User: The target is a DUF7668 domain-containing protein from Pseudoalteromonas.

Target sequence: MDAIKDIENEHPIASHWRPIIKRAVDAFSQNDFGLSTPIENIKPIPVDIALANKSYVSDYGEVLISLPEDTWETSCARWMGDYWQIIVDLFTENEGRSDLVLNGRVMVKNGNISLEIGLIYVP

Starting nanobody, numbered sequentially along the chain: EVQLVESGGGLVQAGGSLRLSCAASGSTSLLLLMGWYRQAPGKQRVVVASITHRGRTYYSNSVKGRFTISRDNAKNTVYLQMNSLKPEDTAVYYCWLLDPDFNLYWGQGTQVTVSS

Predicted structure:
Amino acid sequence: MDAIKDIENEHPIASHWRPIIKRAVDAFSQNDFGLSTPIENIKPIPVDIALANKSYVSDYGEVLISLPEDTWETSCARWMGDYWQIIVDLFTENEGRSDLVLNGRVMVKNGNISLEIGLIYVP
Amino acid sequence: EVQLVESGGGLVQAGGSLRLSCAASGSTSLLLLMGWYRQAPGKQRVVVASITHRGRTYYSNSVKGRFTISRDNAKNTVYLQMNSLKPEDTAVYYCWLLDPDFNLYWGQGTQVTVSS
């Protein structure tokens, strides 16, 4: 599934972005919200964003788990003209599918993917 | 482009109340998420409360039942009503917001001091 440039509608997350997003969430599931070991294709996470996300998940009261394949059925991307906005449904140990989402941006320049991690929150 | 103007901090006795406000100016778009973080001396900045454009709220466990977040979408303003204040609530309170393009903005902070 390729990325779709459609400013009017949301679409599934492109298949080749999914492993990159999964690696970020795997780190968050290990309480590494700052990506202390850099991950290829992911921009460094500002300290304030990392602390905000750690605090939010802690106060939510659940433990994040690795993204299951089910997330790709409901997670979405929207073309914003210069980048894709993504919303990824997050899963937790006791709930499975949770109320938490991760937002972010994907930019593609000359075939090179850059994922910018945003906030984890309840929409 | 977006500027945050915070107000309402100050000195209050334990058990008292304060109301913080934060107005976002320069934006023409609906703000997706607004909220408050606080930073006590020598501590990390931690979440206090957030509210979505649809009015869904979230509170840290330390403030549930005492603090109330609200927003006025017409004014792009978020409020934090802080009741039953404790010395442990002493911190710099930072307003923050997320716009529809996922730009994150922080205010300059307002000091809240709760004396015993």

Every structure and binding outcome here is a computed prediction, not a measurement.

What does p.Arg56Ser in the binder do to affinity for the target?

Model: It leaves predicted affinity about the same, so the starting design remains the reference. In CDR2, Arg56 lies against target Val122 and hydrogen-bonds to the backbone of Pro123, whereas serine only grazes Pro123. Binder Trp106 also leaves target Asp48, but new hydrogen bonds from binder Ser60 and Asn61 to target Asp59 may compensate.

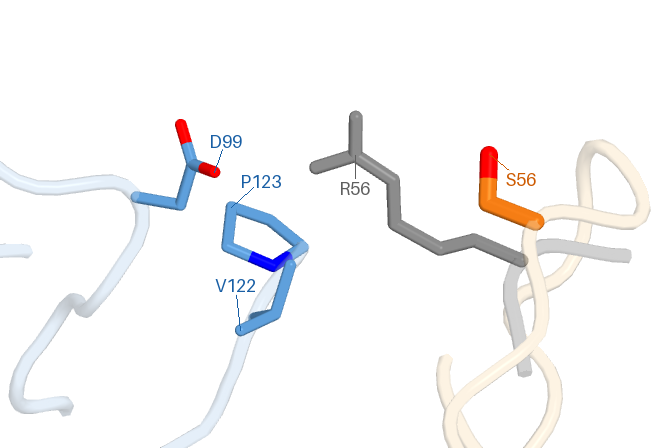
The p.Arg56Ser site beside target Asp99, Val122 and Pro123, with the old side chain gray, the new one orange and target residues blue. In every panel, a dashed line is a polar contact in that particular model; a bond that most other predictions lack is treated as absent in the text.

User: Does the p.Asn103Glu mutant bind more tightly than the reference?

Model: No, predicted binding is essentially unchanged, and the mutation is dropped. The binder's Asn103, in CDR3, hydrogen-bonds to target Arg105. Glutamate could in principle form a salt bridge there, yet it hardly reaches the arginine. The original bond seems to matter little.

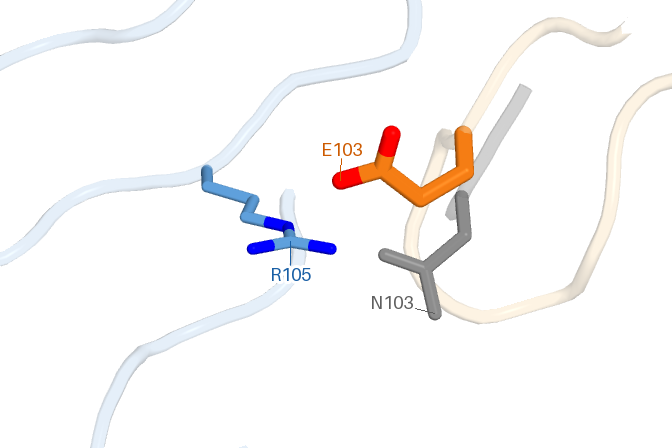
The p.Asn103Glu site with target Arg105.

User: Characterise the effect of p.Leu98Tyr on binding.

Model: Favourable: predicted binding improves, and this mutant becomes the reference. In CDR3, Leu98 rests against target Leu119. Tyrosine keeps that contact, extends to target Gly118 and Asn103, and hydrogen-bonds to Asn103 and the Leu119 backbone. A ring tipped with a hydroxyl seems well suited to a strand surface offering both nonpolar and polar partners. Binder Phe102 also shifts from target Gln85 toward Glu116, Ile117 and Gly118.

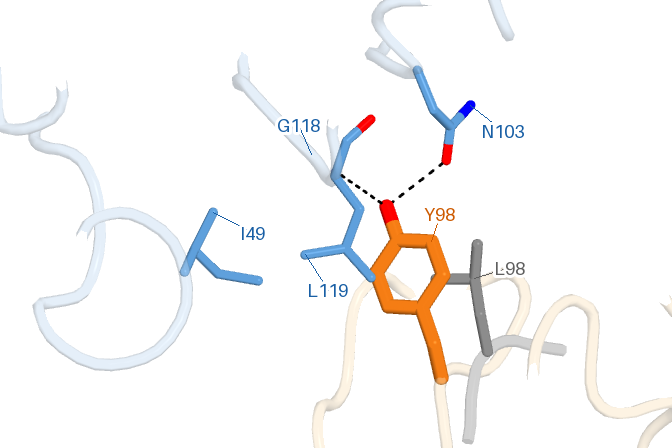
The p.Leu98Tyr site with target Ile49, Asn103, Gly118 and Leu119.

User: What does p.Thr52Ser do to affinity?

Model: It raises predicted affinity, so Ser52 joins Tyr98 in the reference. The CDR2 threonine touches target Tyr121 and Pro123, and serine retains only Pro123. Meanwhile binder Arg56 trades its bond to the Pro123 backbone for a salt bridge with target Asp99 and contact with Val122. Removing a methyl group may let the loop settle more comfortably against the target.

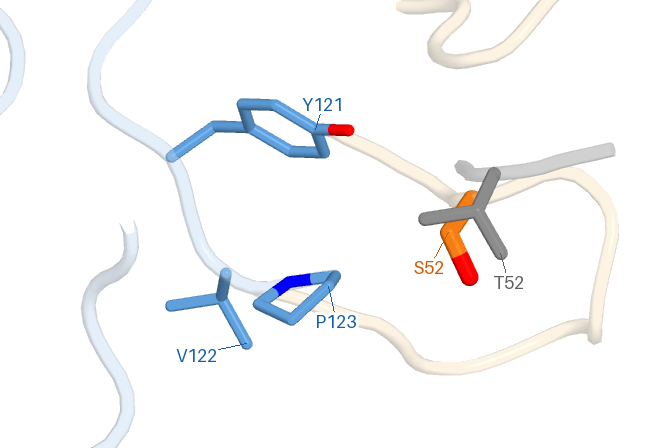
The p.Thr52Ser site with target Tyr121, Val122 and Pro123.

User: Does p.Ser52Phe make the binder hold more tightly?

Model: No, predicted binding is far weaker, and Ser52 stays. Serine fits against target Pro123, but with phenylalanine the complex has no reliable modelled arrangement, so there are no new contacts to read. A plausible inference is that the ring is too large for the space.

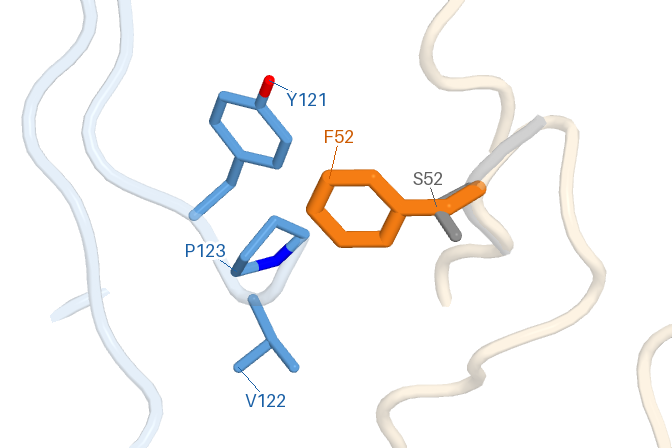
The p.Ser52Phe mutant laid onto the reference pose, with target Tyr121, Val122 and Pro123.

User: How would you characterise p.Tyr98Ile?

Model: Strongly unfavourable: predicted binding suffers greatly, so Tyr98 is retained. Again the mutant cannot be placed on the target with confidence. Isoleucine has no hydroxyl to reproduce the hydrogen bonds to target Asn103 and the Leu119 backbone. Leucine also lacks one yet gives a defined complex earlier, so isoleucine's branching next to the backbone may add to the cost.

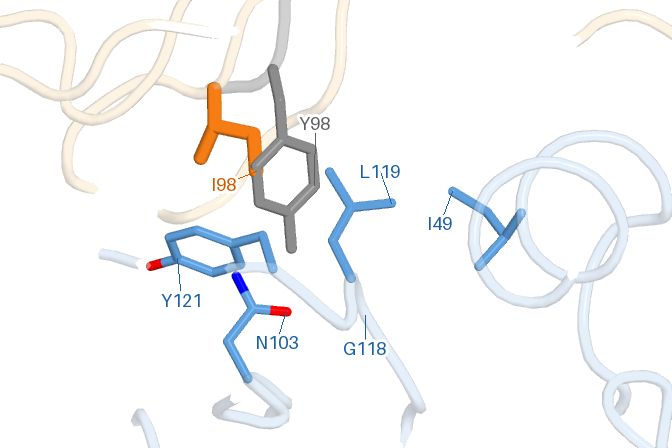
The p.Tyr98Ile site with target Ile49, Asn103, Gly118, Leu119 and Tyr121.

User: What happens to affinity with p.Ser52Ile?

Model: Predicted affinity falls sharply, and the reference is unchanged. Isoleucine touches target Tyr121 as well as Pro123, much as threonine does. Binder Arg56 returns to the Pro123 backbone, giving up the Asp99 salt bridge and Val122, and binder Tyr58 loses a hydrogen bond to target Asp59. With serine ahead of threonine, and both larger residues far behind, this position appears to need a small side chain.

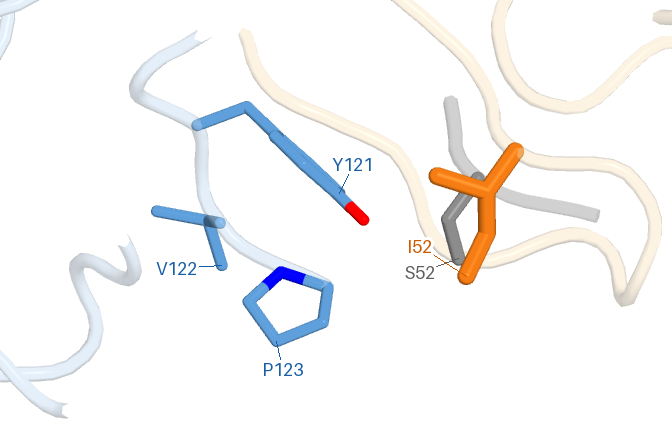
The p.Ser52Ile site with target Tyr121, Val122 and Pro123.

User: Is p.Leu33Ile a tighter binder than the reference?

Model: No, it is predicted to bind more weakly and is set aside. Both side chains at this CDR1 position lie against target Tyr121, and the only contact lost is between binder Leu104 and target Leu119. Moving the branch nearer the backbone may disturb neighbouring residues, though the contacts say little about why.

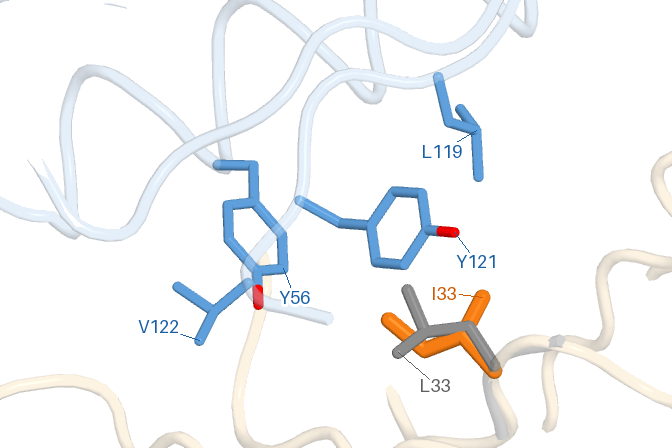
The p.Leu33Ile site with target Tyr56, Leu119, Tyr121 and Val122.

User: Describe the effect of p.Leu32His on binding.

Model: Very unfavourable: modelled binding drops steeply, so Leu32 stays. This CDR1 leucine only brushes target Gln85, Asn103 and Tyr121, and histidine makes no lasting contact. Binder Asp101 gains a hydrogen bond to target Tyr83, but binder Ser52 leaves Pro123 and Leu104 leaves Leu119. Such scattered changes suggest that leucine helps support the binding loops.

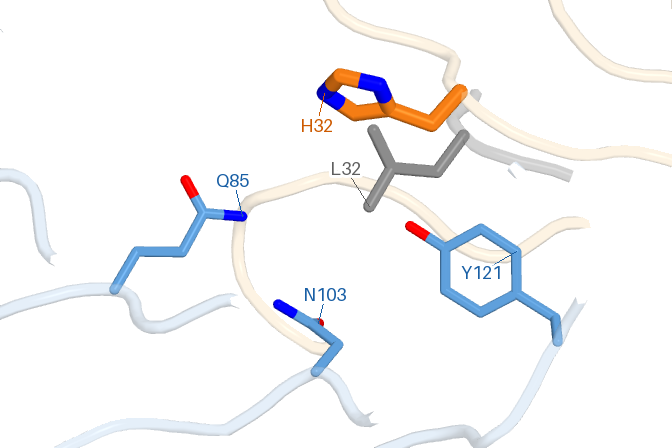
The p.Leu32His site with target Gln85, Asn103 and Tyr121.

User: What does p.Tyr58Trp do to affinity?

Model: It greatly reduces predicted affinity and is not kept. In CDR2, Tyr58 nestles against Tyr56, Asp59 and Tyr60 of a target helix, hydrogen-bonding to Asp59 and to the backbone of Asp59 and Tyr60. Tryptophan contacts both target tyrosines and Val122 but makes none of those bonds, and binder Ser60 loses its bond to Asp59 too. Aromatic bulk apparently cannot replace a well-placed hydroxyl.

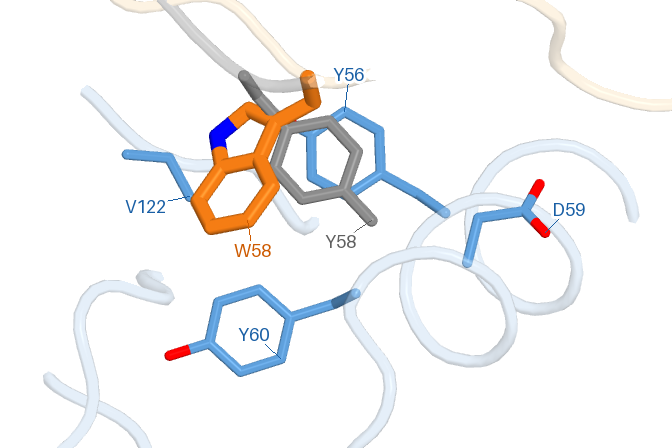
The p.Tyr58Trp site with target Tyr56, Asp59, Tyr60 and Val122.

User: Does the p.Phe102Lys mutant bind more tightly?

Model: No, its predicted binding is weaker, so the reference stands. In CDR3, Phe102 spreads across target Asn103 to Arg105 and Glu116 to Gly118, while lysine keeps only Asn103. Binder Asp101 and Trp106 pick up contacts, but Tyr98 loses its hydrogen bond to target Asn103, and Ser60 its bond to Asp59. A positive charge may also sit poorly near target Arg105.

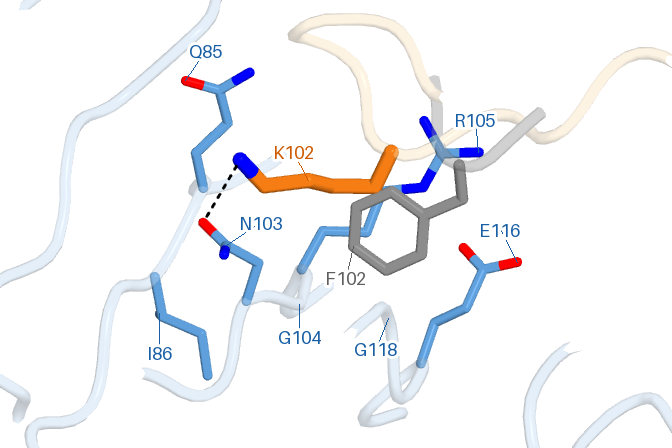
The p.Phe102Lys site with target Gln85, Ile86, Asn103, Gly104, Arg105, Glu116 and Gly118.

User: Characterise the effect of p.Phe102Asn.

Model: Favourable: binding is predicted to improve, and Asn102 enters the reference. Asparagine gives up the ring's broad contact and instead hydrogen-bonds to the backbone of target Ile117, with the rest of the interface intact. A short, neutral amide seems to suit this strand better than a ring or a long charged chain. It also suggests that lysine's cost goes beyond lost packing.

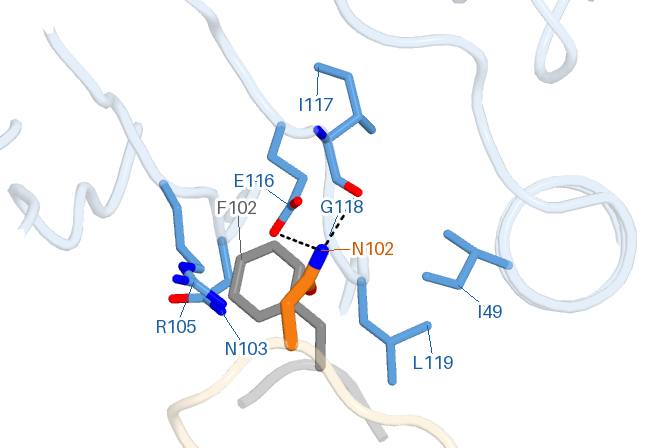
The p.Phe102Asn site with target Ile49, Asn103, Arg105, Glu116, Ile117, Gly118 and Leu119.

User: How does p.Leu33Tyr affect affinity?

Model: It lowers predicted affinity substantially and is discarded. Tyrosine keeps leucine's contact with target Tyr121 and adds both packing and a hydrogen bond with target Tyr56. However, binder Ser50 loses its own bond to Tyr56, and binder Tyr58 and Ser60 lose theirs to Asp59. The ring appears to intrude on an existing network, costing more than it adds.

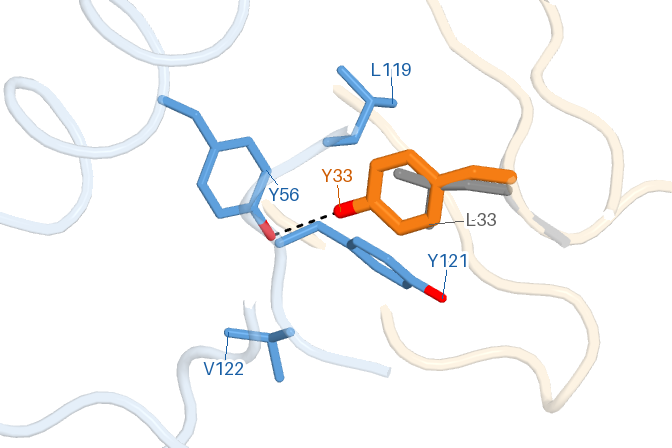
The p.Leu33Tyr site with target Tyr56, Leu119, Tyr121 and Val122.

User: Does p.Pro100Glu bind more tightly than the reference?

Model: Yes, it is predicted to bind more tightly, and it becomes the reference. In CDR3, proline only skims target Tyr83 and Arg105, and glutamate is similarly marginal beside Met80 and Tyr83. These contacts do not explain the gain. Replacing proline could relax the loop backbone, but that is conjecture.

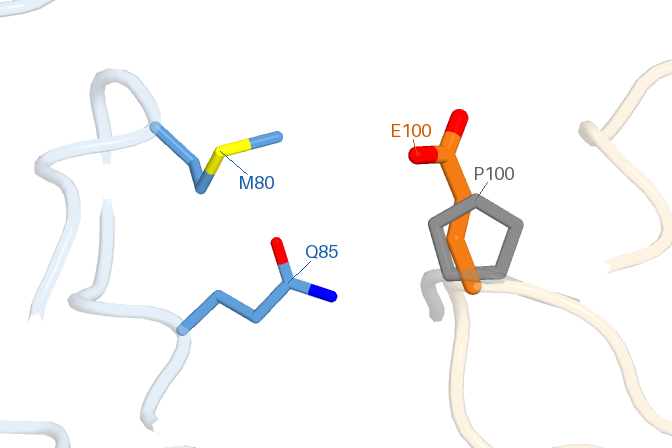
The p.Pro100Glu site with target Met80 and Gln85.

User: What is the effect of p.Arg56Ser on the present reference?

Model: Neutral: predicted binding is about the same, so Arg56 stays. Here arginine lies along target Val122 and Pro123, and serine replaces that contact with a hydrogen bond to the Pro123 backbone. The same outcome in both backgrounds suggests that the long, charged side chain is dispensable.

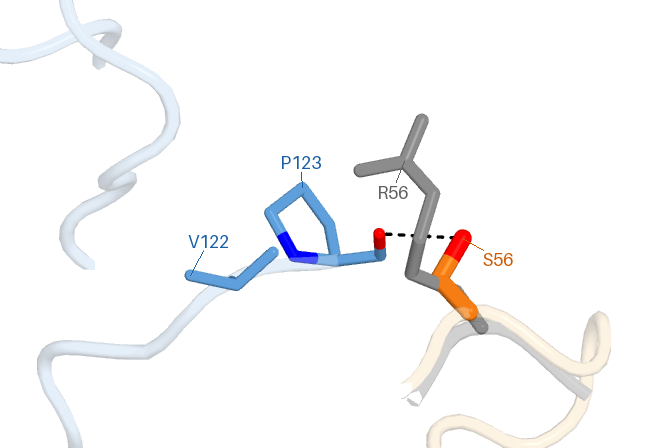
The p.Arg56Ser site with target Val122 and Pro123.

User: What does p.Leu33Ala do to affinity?

Model: It raises predicted affinity, and Ala33 is carried forward. Alanine still touches target Tyr121, while binder Tyr98 now reaches that ring too and binder Arg56 gains contact with target Asp99. Since isoleucine and tyrosine both fare worse than leucine, the likely lesson is that this spot is crowded, and a small residue lets its neighbours approach the target.

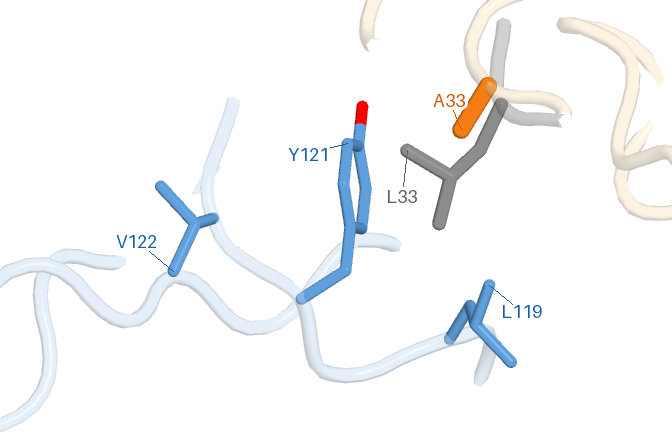
The p.Leu33Ala site with target Leu119, Tyr121 and Val122.

User: Does the p.Leu32Trp mutant bind more tightly?

Model: No, weaker binding is predicted, and Leu32 is retained. Like leucine, tryptophan makes only glancing contact, in its case with target Arg78, Gln85 and Tyr121. Binder Asp101 and Asn102 gain hydrogen bonds to target Tyr83 and Gln85 respectively. However, binder Tyr98 loses its bond to target Asn103 and its contact with Gly118, and Arg56 leaves Pro123. As with histidine, a ring here seems to unsettle the other loops.

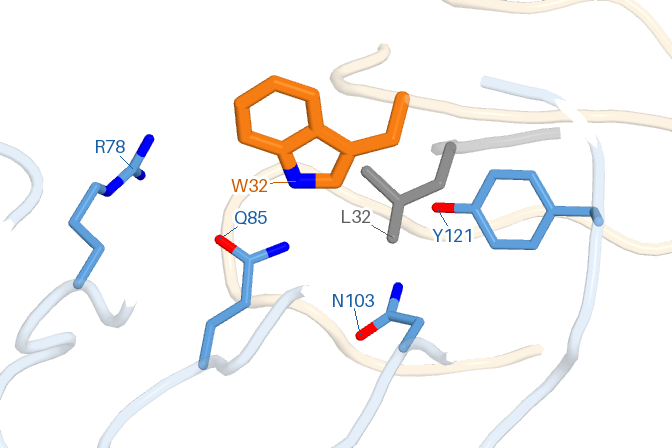
The p.Leu32Trp site with target Arg78, Gln85, Asn103 and Tyr121.

User: Which design is best overall?

Model: The one carrying p.Leu33Ala + p.Thr52Ser + p.Leu98Tyr + p.Pro100Glu + p.Phe102Asn. It is predicted to bind far better than the starting nanobody, with a confidently modelled interface.

Final sequence: EVQLVESGGGLVQAGGSLRLSCAASGSTSLLLAMGWYRQAPGKQRVVVASISHRGRTYYSNSVKGRFTISRDNAKNTVYLQMNSLKPEDTAVYYCWLYDEDNNLYWGQGTQVTVSS

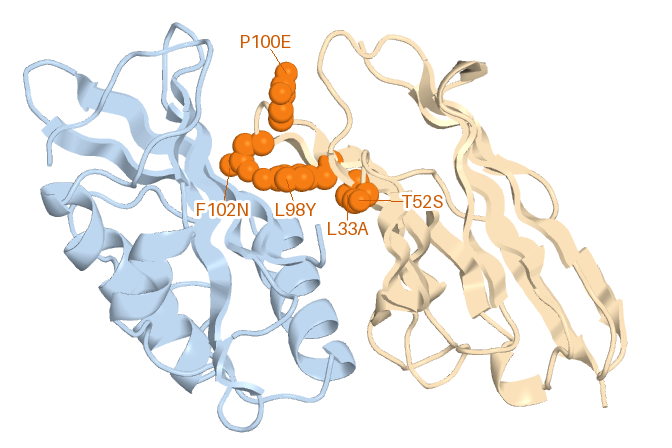
The final complex, with the target pale blue, the binder pale orange and the side chains that differ from the start as orange spheres.

User: What does this target want from a binder?

Model: The predictions favour two tyrosines that both pack and hydrogen-bond. Binder Tyr58 engages the target helix around Asp59 and Tyr60, supported by binder Ser50 and Ser60. Binder Tyr98 covers target Asn103, Gly118, Leu119 and Tyr121. Binder Tyr37, Val47, Trp96 and Leu104 also line the interface, but are untested.

Around those anchors, the models prefer small side chains: alanine at binder position 33 against target Tyr121, serine at 52 against Pro123, and asparagine at 102 bonding to the Ile117 backbone. Glutamate is favoured over proline at 100, for unclear reasons. Binder position 56 tolerates serine, and 103 tolerates glutamate.

The predictions argue against bulky or beta-branched residues at binder positions 33 and 52, histidine or tryptophan at 32, lysine at 102, and giving up either anchor tyrosine. Here, new contacts tend not to pay when they cost the hydrogen bonds those anchors make.